Fitting a nanobody to an ArsR family regulator

A phenylalanine on a helix marks this site on an ArsR family transcriptional regulator from Corynebacterium renale. Hydrophobic side chains lie around it, with an aspartate and an arginine to one side. The binder is a 117-residue nanobody, numbered sequentially rather than by an antibody scheme. Every structure and every verdict on binding here is computed, not measured.

Target sequence: MPYSSRGDSVSPASVLLSAISSPLRMQLIFLLADGNRTVGEMVQAVAKSQPLVSQNLKILKETGVVTCTRQGRAMIYHLNKTSVLDLIALAHKIAVEESPSLEDF

Starting nanobody: DVQLVESGGGVVQPGGSLRLSCVASGYSISYLDVGWYRQAPGKEREKVAHIYLFGFTEYADSAKGRFTISRDESKNTVYLQMNSLRPEDTAAYYCRATRVSRGEEYWGQGTLVTVSS

Computed backbone of the complex, before any changes:
Amino acid sequence: MPYSSRGDSVSPASVLLSAISSPLRMQLIFLLADGNRTVGEMVQAVAKSQPLVSQNLKILKETGVVTCTRQGRAMIYHLNKTSVLDLIALAHKIAVEESPSLEDF
Amino acid sequence: DVQLVESGGGVVQPGGSLRLSCVASGYSISYLDVGWYRQAPGKEREKVAHIYLFGFTEYADSAKGRFTISRDESKNTVYLQMNSLRPEDTAAYYCRATRVSRGEEYWGQGTLVTVSS
Repeated sequence: MPYSSRGDSVSPASVLLSAISSPLRMQLIFLLADGNRTVGEMVQAVAKSQPLVSQNLKILKETGVVTCTRQGRAMIYHLNKTSVLDLIALAHKIAVEESPSLEDF
Repeated sequence: DVQLVESGGGVVQPGGSLRLSCVASGYSISYLDVGWYRQAPGKEREKVAHIYLFGFTEYADSAKGRFTISRDESKNTVYLQMNSLRPEDTAAYYCRATRVSRGEEYWGQGTLVTVSS
């Protein structure tokens, strides 16, 4: 993908928000808040392909939102930055607040 | 200080339907992770259905296709619609809510469901 070398520093907040903004990644976060899971368990719960789920878990792992550990032959994913749940809930609250219409100005 | 009160249990014949209600107070269900669990005599409590933030749902295999979890934010209530009931669905049904970022977990008192001919 081409990118501008002038796409300067990206704030850690911007990186985090980008990582959690996907509907699929939010579903993965919610599943892991309920309990630790394998990739296969998450694939069944979200009804998406394993490559797609794995790609999205990698995005969450790269930002530290989730982590994984080895348990026998399985990789078990864990929610790490649990405060993202508060962030997501606040974003929802803001999104459903009524905005004044242009007519009110 | 979330309080949960279940209702809607009862005695029903096989193939019948029941609708369980879990009314929350002290906090908005819009910000809670809510699930239905059940426990038959002599068995461990098991998850039946779960509704996550933004309406994403998950079901145990035993419930898929027969049970539907839903919520009504205006009534601060989560429902479990149970159709095609079988004798093995007989259990005490419990509502569980979690304020997930705080690790706080709340349970209701339970409502009894009996499926018998």

At the start, the binder's CDR2 residues Tyr52, Leu53 and Phe54 gather around that phenylalanine, the target's Phe30. The binder's Lys47 and Arg96 form salt bridges with target Asp34, and its Glu58 forms one with target Arg37. Each round makes one substitution in the template, meaning the best design so far, and is judged against it.

Round 1. What does Asp33Gln do in the binder's CDR1?

Result: Computed binding goes up sharply, and Gln33 enters the template. The aspartate had no stable contact, whereas glutamine hydrogen bonds to the backbone of target Phe30. Binder Tyr31 also gains contact with target Ala89. The longer, neutral side chain probably helps both by reaching the backbone and by removing a negative charge near target Asp34.

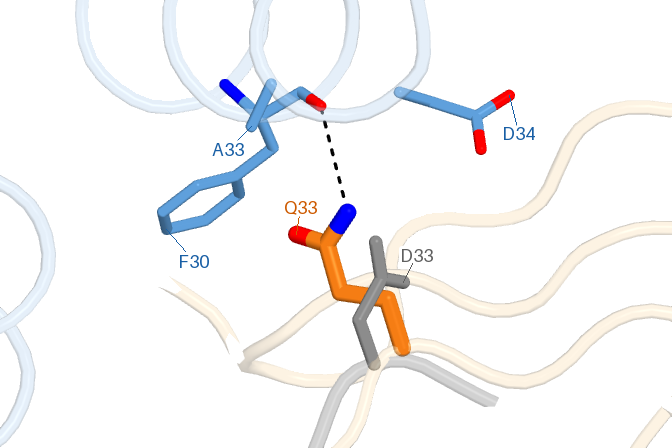
Asp33Gln beside target Phe30, Ala33 and Asp34, with the old side chain gray, the new one orange and target residues blue. Dashes in these pictures mark polar contacts in a single prediction; the discussion ignores those that don't recur across predictions.

Round 2. How does Tyr31Arg, in the same loop, fare?

Result: It ranks far worse, so tyrosine stays. The ring rested against target Ala89, but the arginine variant cannot be placed on the target with confidence. Repulsion from the target's nearby Lys93 is a possible cause, though no reliable structure supports it.

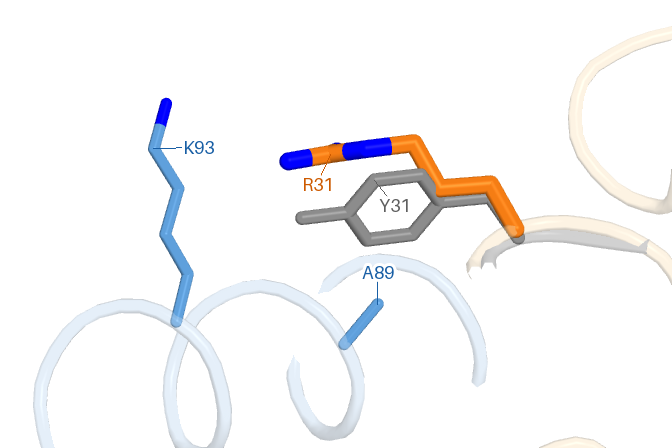
Tyr31Arg laid onto the earlier design's pose, with target Ala89 and Lys93.

Round 3. What follows from Leu53Met in CDR2?

Result: The substitution is expected to enhance affinity and is carried forward. Leucine touched only target Phe30, while methionine also reaches Leu85 and Ala89. Its unbranched, flexible chain seems to suit the hydrophobic surface between these helices. Elsewhere, binder Tyr31 gains a hydrogen bond to target His92, and binder Val100 and Ser101 meet target Ala33 and Thr82, respectively.

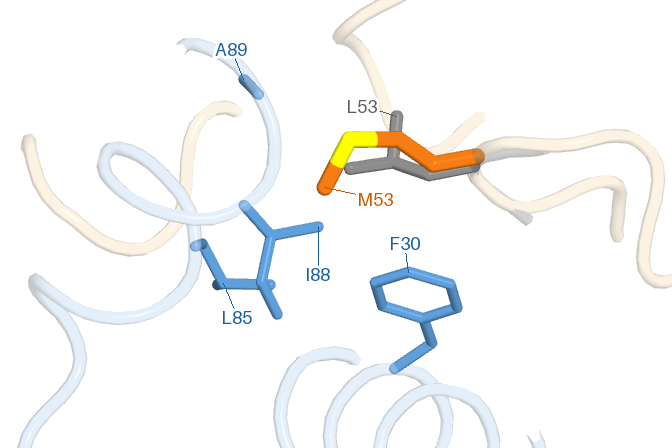
Leu53Met among target Phe30, Leu85, Ile88 and Ala89.

Round 4. Does Ser30Ile in CDR1 make a difference?

Result: The ranking hardly moves, and the template is unchanged. Serine had no lasting contact, and isoleucine only grazes target His92, probably burying too little surface to matter.

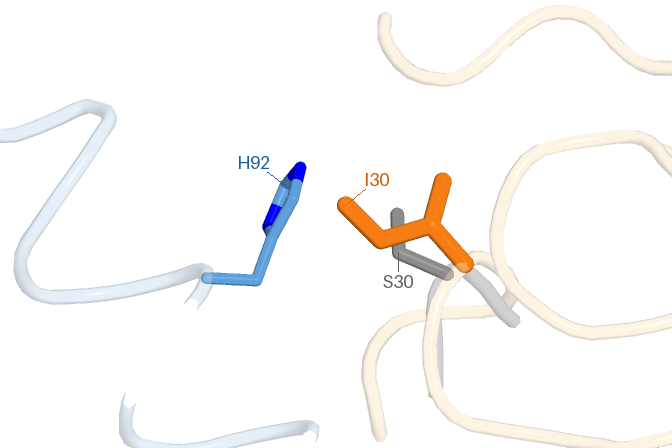
Ser30Ile near target His92.

Round 5. What happens when Phe54Trp enlarges a CDR2 ring?

Result: The variant underperforms badly in silico and is dropped. Phenylalanine nestled among target Met26, Phe30, Ile88 and His92. Tryptophan keeps three of these but loses Phe30. Binder Tyr31 also loses its bond to His92, and Met53 leaves target Leu85, suggesting that the bigger ring displaces its neighbors.

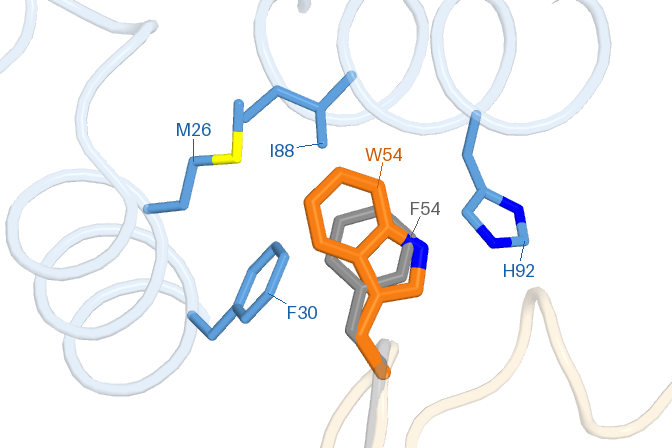
Phe54Trp with target Met26, Phe30, Ile88 and His92.

Round 6. How does the small, polar replacement Tyr31Asn compare?

Result: It is predicted to be harmless but no improvement, so Tyr31 remains. Tyrosine lay against target Ala89 and Lys93 and hydrogen bonded to His92. Asparagine merely brushes Ala89, and binder Ser101 loses target Thr82. The ring thus looks dispensable, which suggests that arginine's problem was its own charge or length.

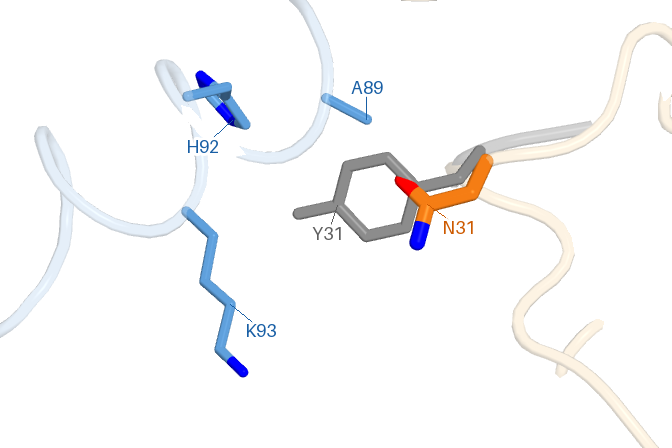
Tyr31Asn near target Ala89, His92 and Lys93.

Round 7. Where does Tyr52Ile, in CDR2, leave the design?

Result: Computed binding goes down steeply, and the template stands. Tyrosine contacted target Phe30, Leu31 and Asp34 and hydrogen bonded to Arg37. Isoleucine yields no trustworthy pose, so its contacts are unknown, but it has neither the ring's reach nor a hydrogen-bonding group.

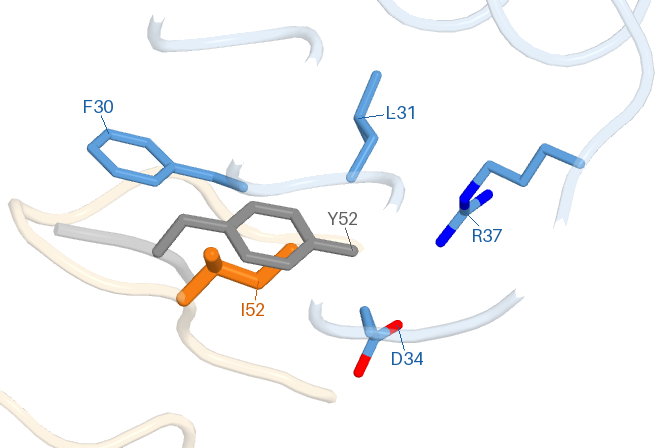
Tyr52Ile with target Phe30, Leu31, Asp34 and Arg37.

Round 8. What is the effect of Ser101His in CDR3?

Result: This variant ranks worse and is set aside. Serine touched target Thr82 and hydrogen bonded to Asp86. Histidine keeps that bond and leans against Leu85 and Asp86, but it gives up Thr82, and binder Tyr31 loses its bond to target His92. The added bulk may shift the nanobody, although the contacts give no clear explanation.

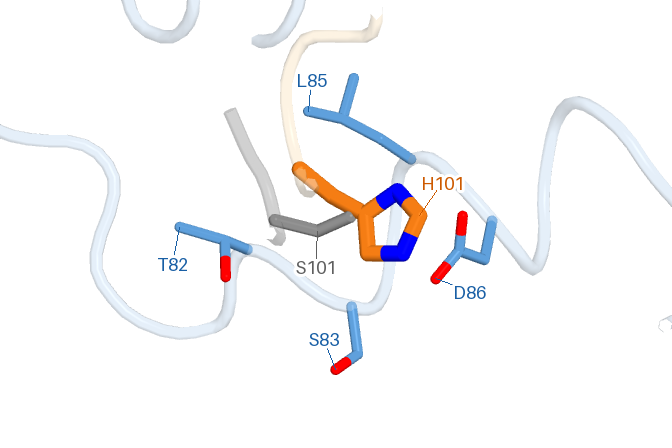
Ser101His beside target Thr82, Ser83, Leu85 and Asp86.

Round 9. What about Tyr52Val, which puts a smaller side chain in CDR2?

Result: It is expected to reduce affinity greatly, so tyrosine is retained. Valine touches only target Phe30, giving up Leu31, Asp34 and the bond to Arg37. Binder Met53, Phe54 and Phe56 also lose target Ala89, Met26 and Gln27, respectively. Tyr52 appears to help seat the whole loop.

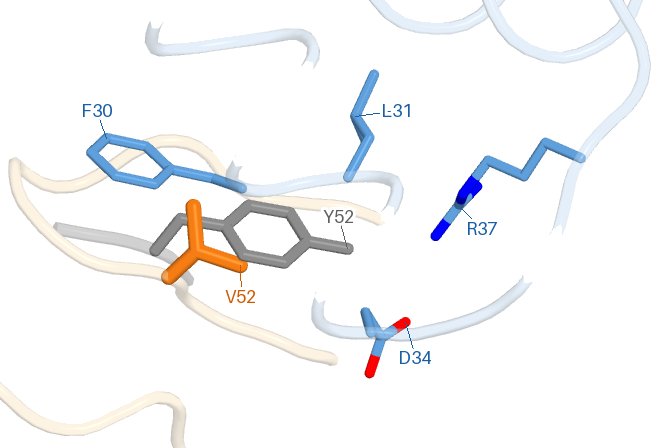
Tyr52Val with target Phe30, Leu31, Asp34 and Arg37.

Round 10. How does Phe54Leu, an aliphatic side chain in place of a ring, perform?

Result: The prediction is that it is harmful, and Phe54 stays. Leucine holds on to target Phe30 and His92 but lets go of Met26 and Ile88. Binder Gln33 gains packing against Phe30, while Tyr31 loses its bond to His92 and Met53 loses target Ala89. With both a larger and a smaller residue doing worse, the space seems sized for phenylalanine.

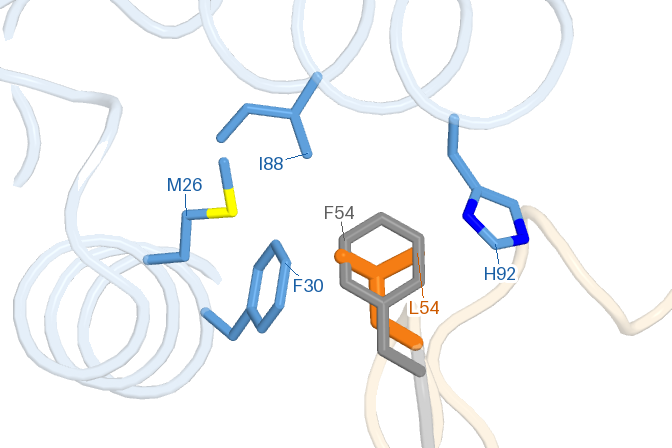
Phe54Leu among target Met26, Phe30, Ile88 and His92.

Round 11. What comes of adding a charge to CDR2 with Gly55Asp?

Result: The variant outperforms the template in silico and replaces it. Neither glycine nor aspartate makes a persistent contact with the target, so contacts do not explain the gain. An effect on the loop's shape is one possibility.

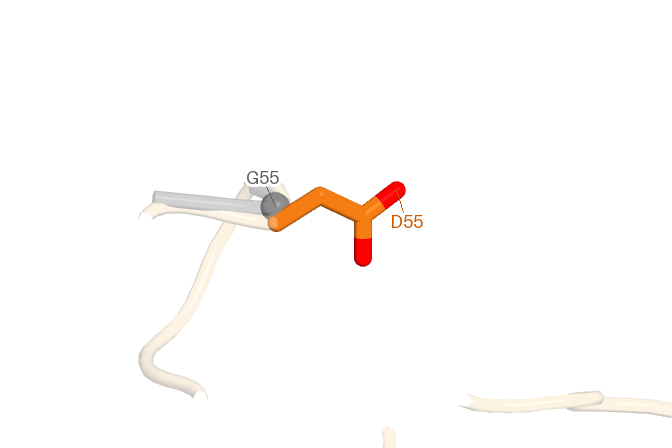
Gly55Asp, with no target residue close enough to be drawn.

Round 12. And what if Glu58Ala removes a charge from CDR2?

Result: Computed binding goes down, so glutamate is kept. It formed a salt bridge with target Arg37 and touched Ala45, despite lying near the like-charged Asp34. Alanine only skims target Leu31. Binder Met53 gains target Ile88, but Tyr52 loses its bond to Arg37, so the glutamate may hold that arginine in position for the tyrosine.

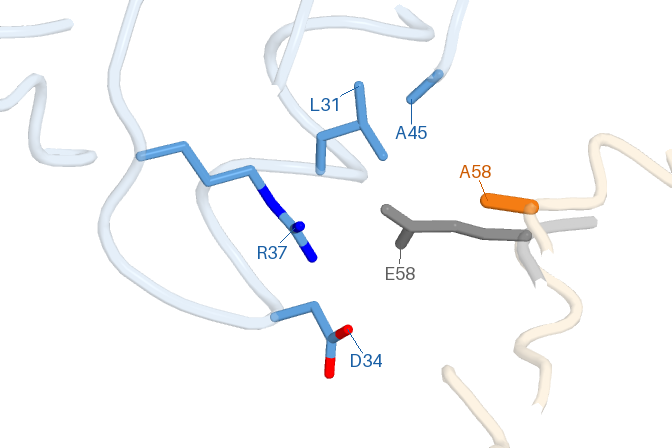
Glu58Ala with target Leu31, Asp34, Arg37 and Ala45.

Round 13. How does the design respond to Val34Thr in CDR1?

Result: It ranks about the same, and valine remains. The two side chains are similar in shape, and neither engages the target steadily. Binder Glu58 loses contact with target Ala45 at no apparent cost.

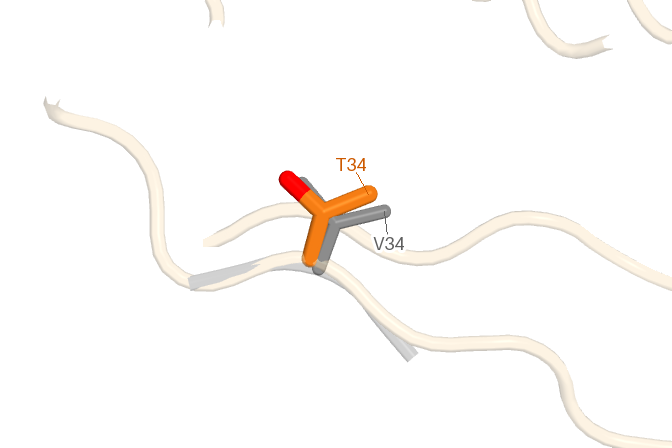
Val34Thr, with no target residue near enough to show.

Round 14. What does Gly103Lys bring to CDR3?

Result: Predicted binding is essentially unchanged, and the substitution is not adopted. Like glycine, lysine finds no regular partner on the target. A new contact between binder Phe56 and target Val46 brings no evident benefit.

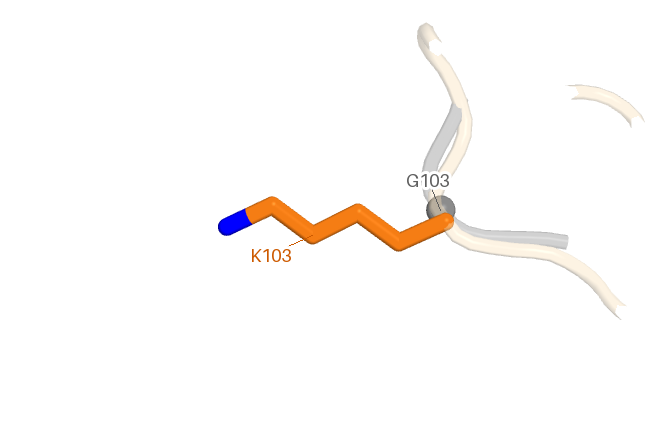
Gly103Lys, with no target residue within drawing range.

Round 15. How does exchanging one aromatic residue for another, in Tyr52Trp, turn out?

Result: It ranks far below the template, which keeps Tyr52. Tryptophan still lies against target Phe30, Leu31 and Asp34. It even bonds to the Phe30 backbone, while binder Met53 gains target Ile88. However, the hydrogen bonds that tyrosine makes to Asp34 and Arg37 in this template are gone. All three replacements at this position lack the hydroxyl, suggesting that packing alone is not enough.

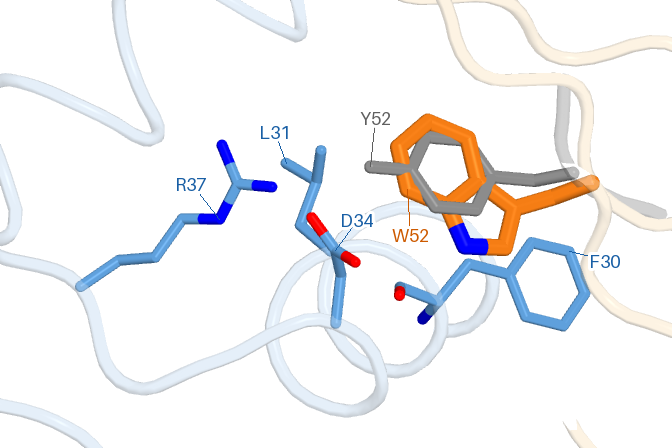
Tyr52Trp with target Phe30, Leu31, Asp34 and Arg37.

Round 16. What happens when Arg96Lys swaps positive side chains in CDR3?

Result: The swap is neutral in silico, and arginine stays. Its salt bridge with target Asp34 disappears, since lysine makes no consistent contact, while binder Tyr31 gains packing against target His92. The bridge may be expendable because Asp34 has other partners.

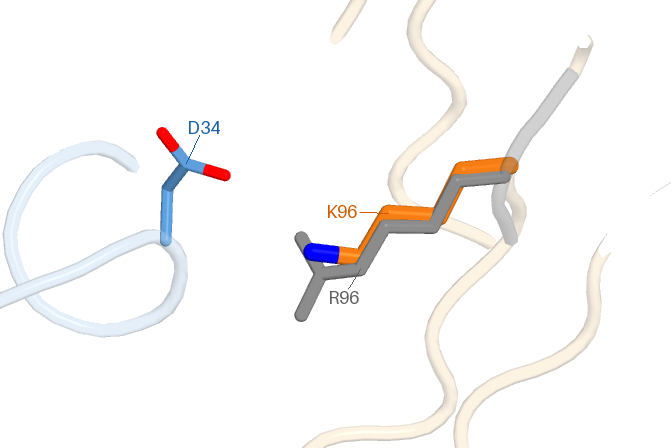
Arg96Lys near target Asp34.

The best design is the template from round 11, carrying Asp33Gln, Leu53Met and Gly55Asp. It ranks far better than the start, and its interface is predicted with confidence.

Final nanobody: DVQLVESGGGVVQPGGSLRLSCVASGYSISYLQVGWYRQAPGKEREKVAHIYMFDFTEYADSAKGRFTISRDESKNTVYLQMNSLRPEDTAAYYCRATRVSRGEEYWGQGTLVTVSS

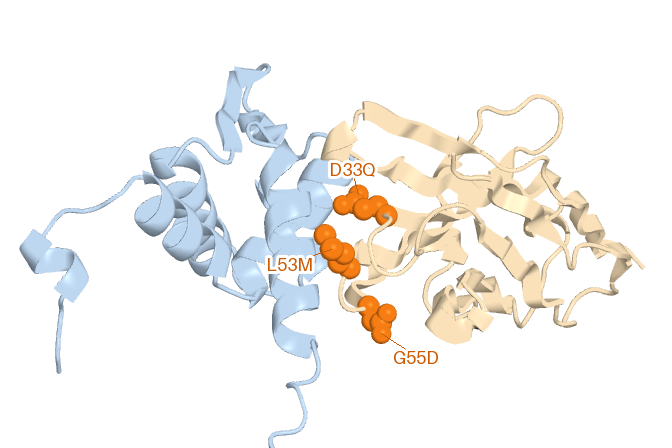
The whole final complex, with the target pale blue, the binder pale orange and the side chains that differ from the start as orange spheres.

For this target, the predictions favor a CDR2 fitted closely around target Phe30. Binder position 52 does best with tyrosine, which combines packing with hydrogen bonds to target Asp34 and Arg37. Position 53 prefers a flexible methionine that extends to Leu85 and Ala89, and position 54 prefers phenylalanine among Met26, Phe30, Ile88 and His92. Binder Phe56, never varied, covers target Gln27, Phe30 and Leu31.

Around that core, the predictions favor neutral glutamine at binder position 33, glutamate at 58 opposite target Arg37, and a small serine at 101 by target Asp86. Aspartate at 55 is also favored, for unclear reasons. Binder positions 30, 34, 96 and 103 tolerate the substitutions tried, and 31 accepts asparagine. The changes predicted to be worth avoiding are replacing Tyr52, enlarging or shrinking Phe54, stripping the charge from Glu58, and introducing arginine at 31 or histidine at 101.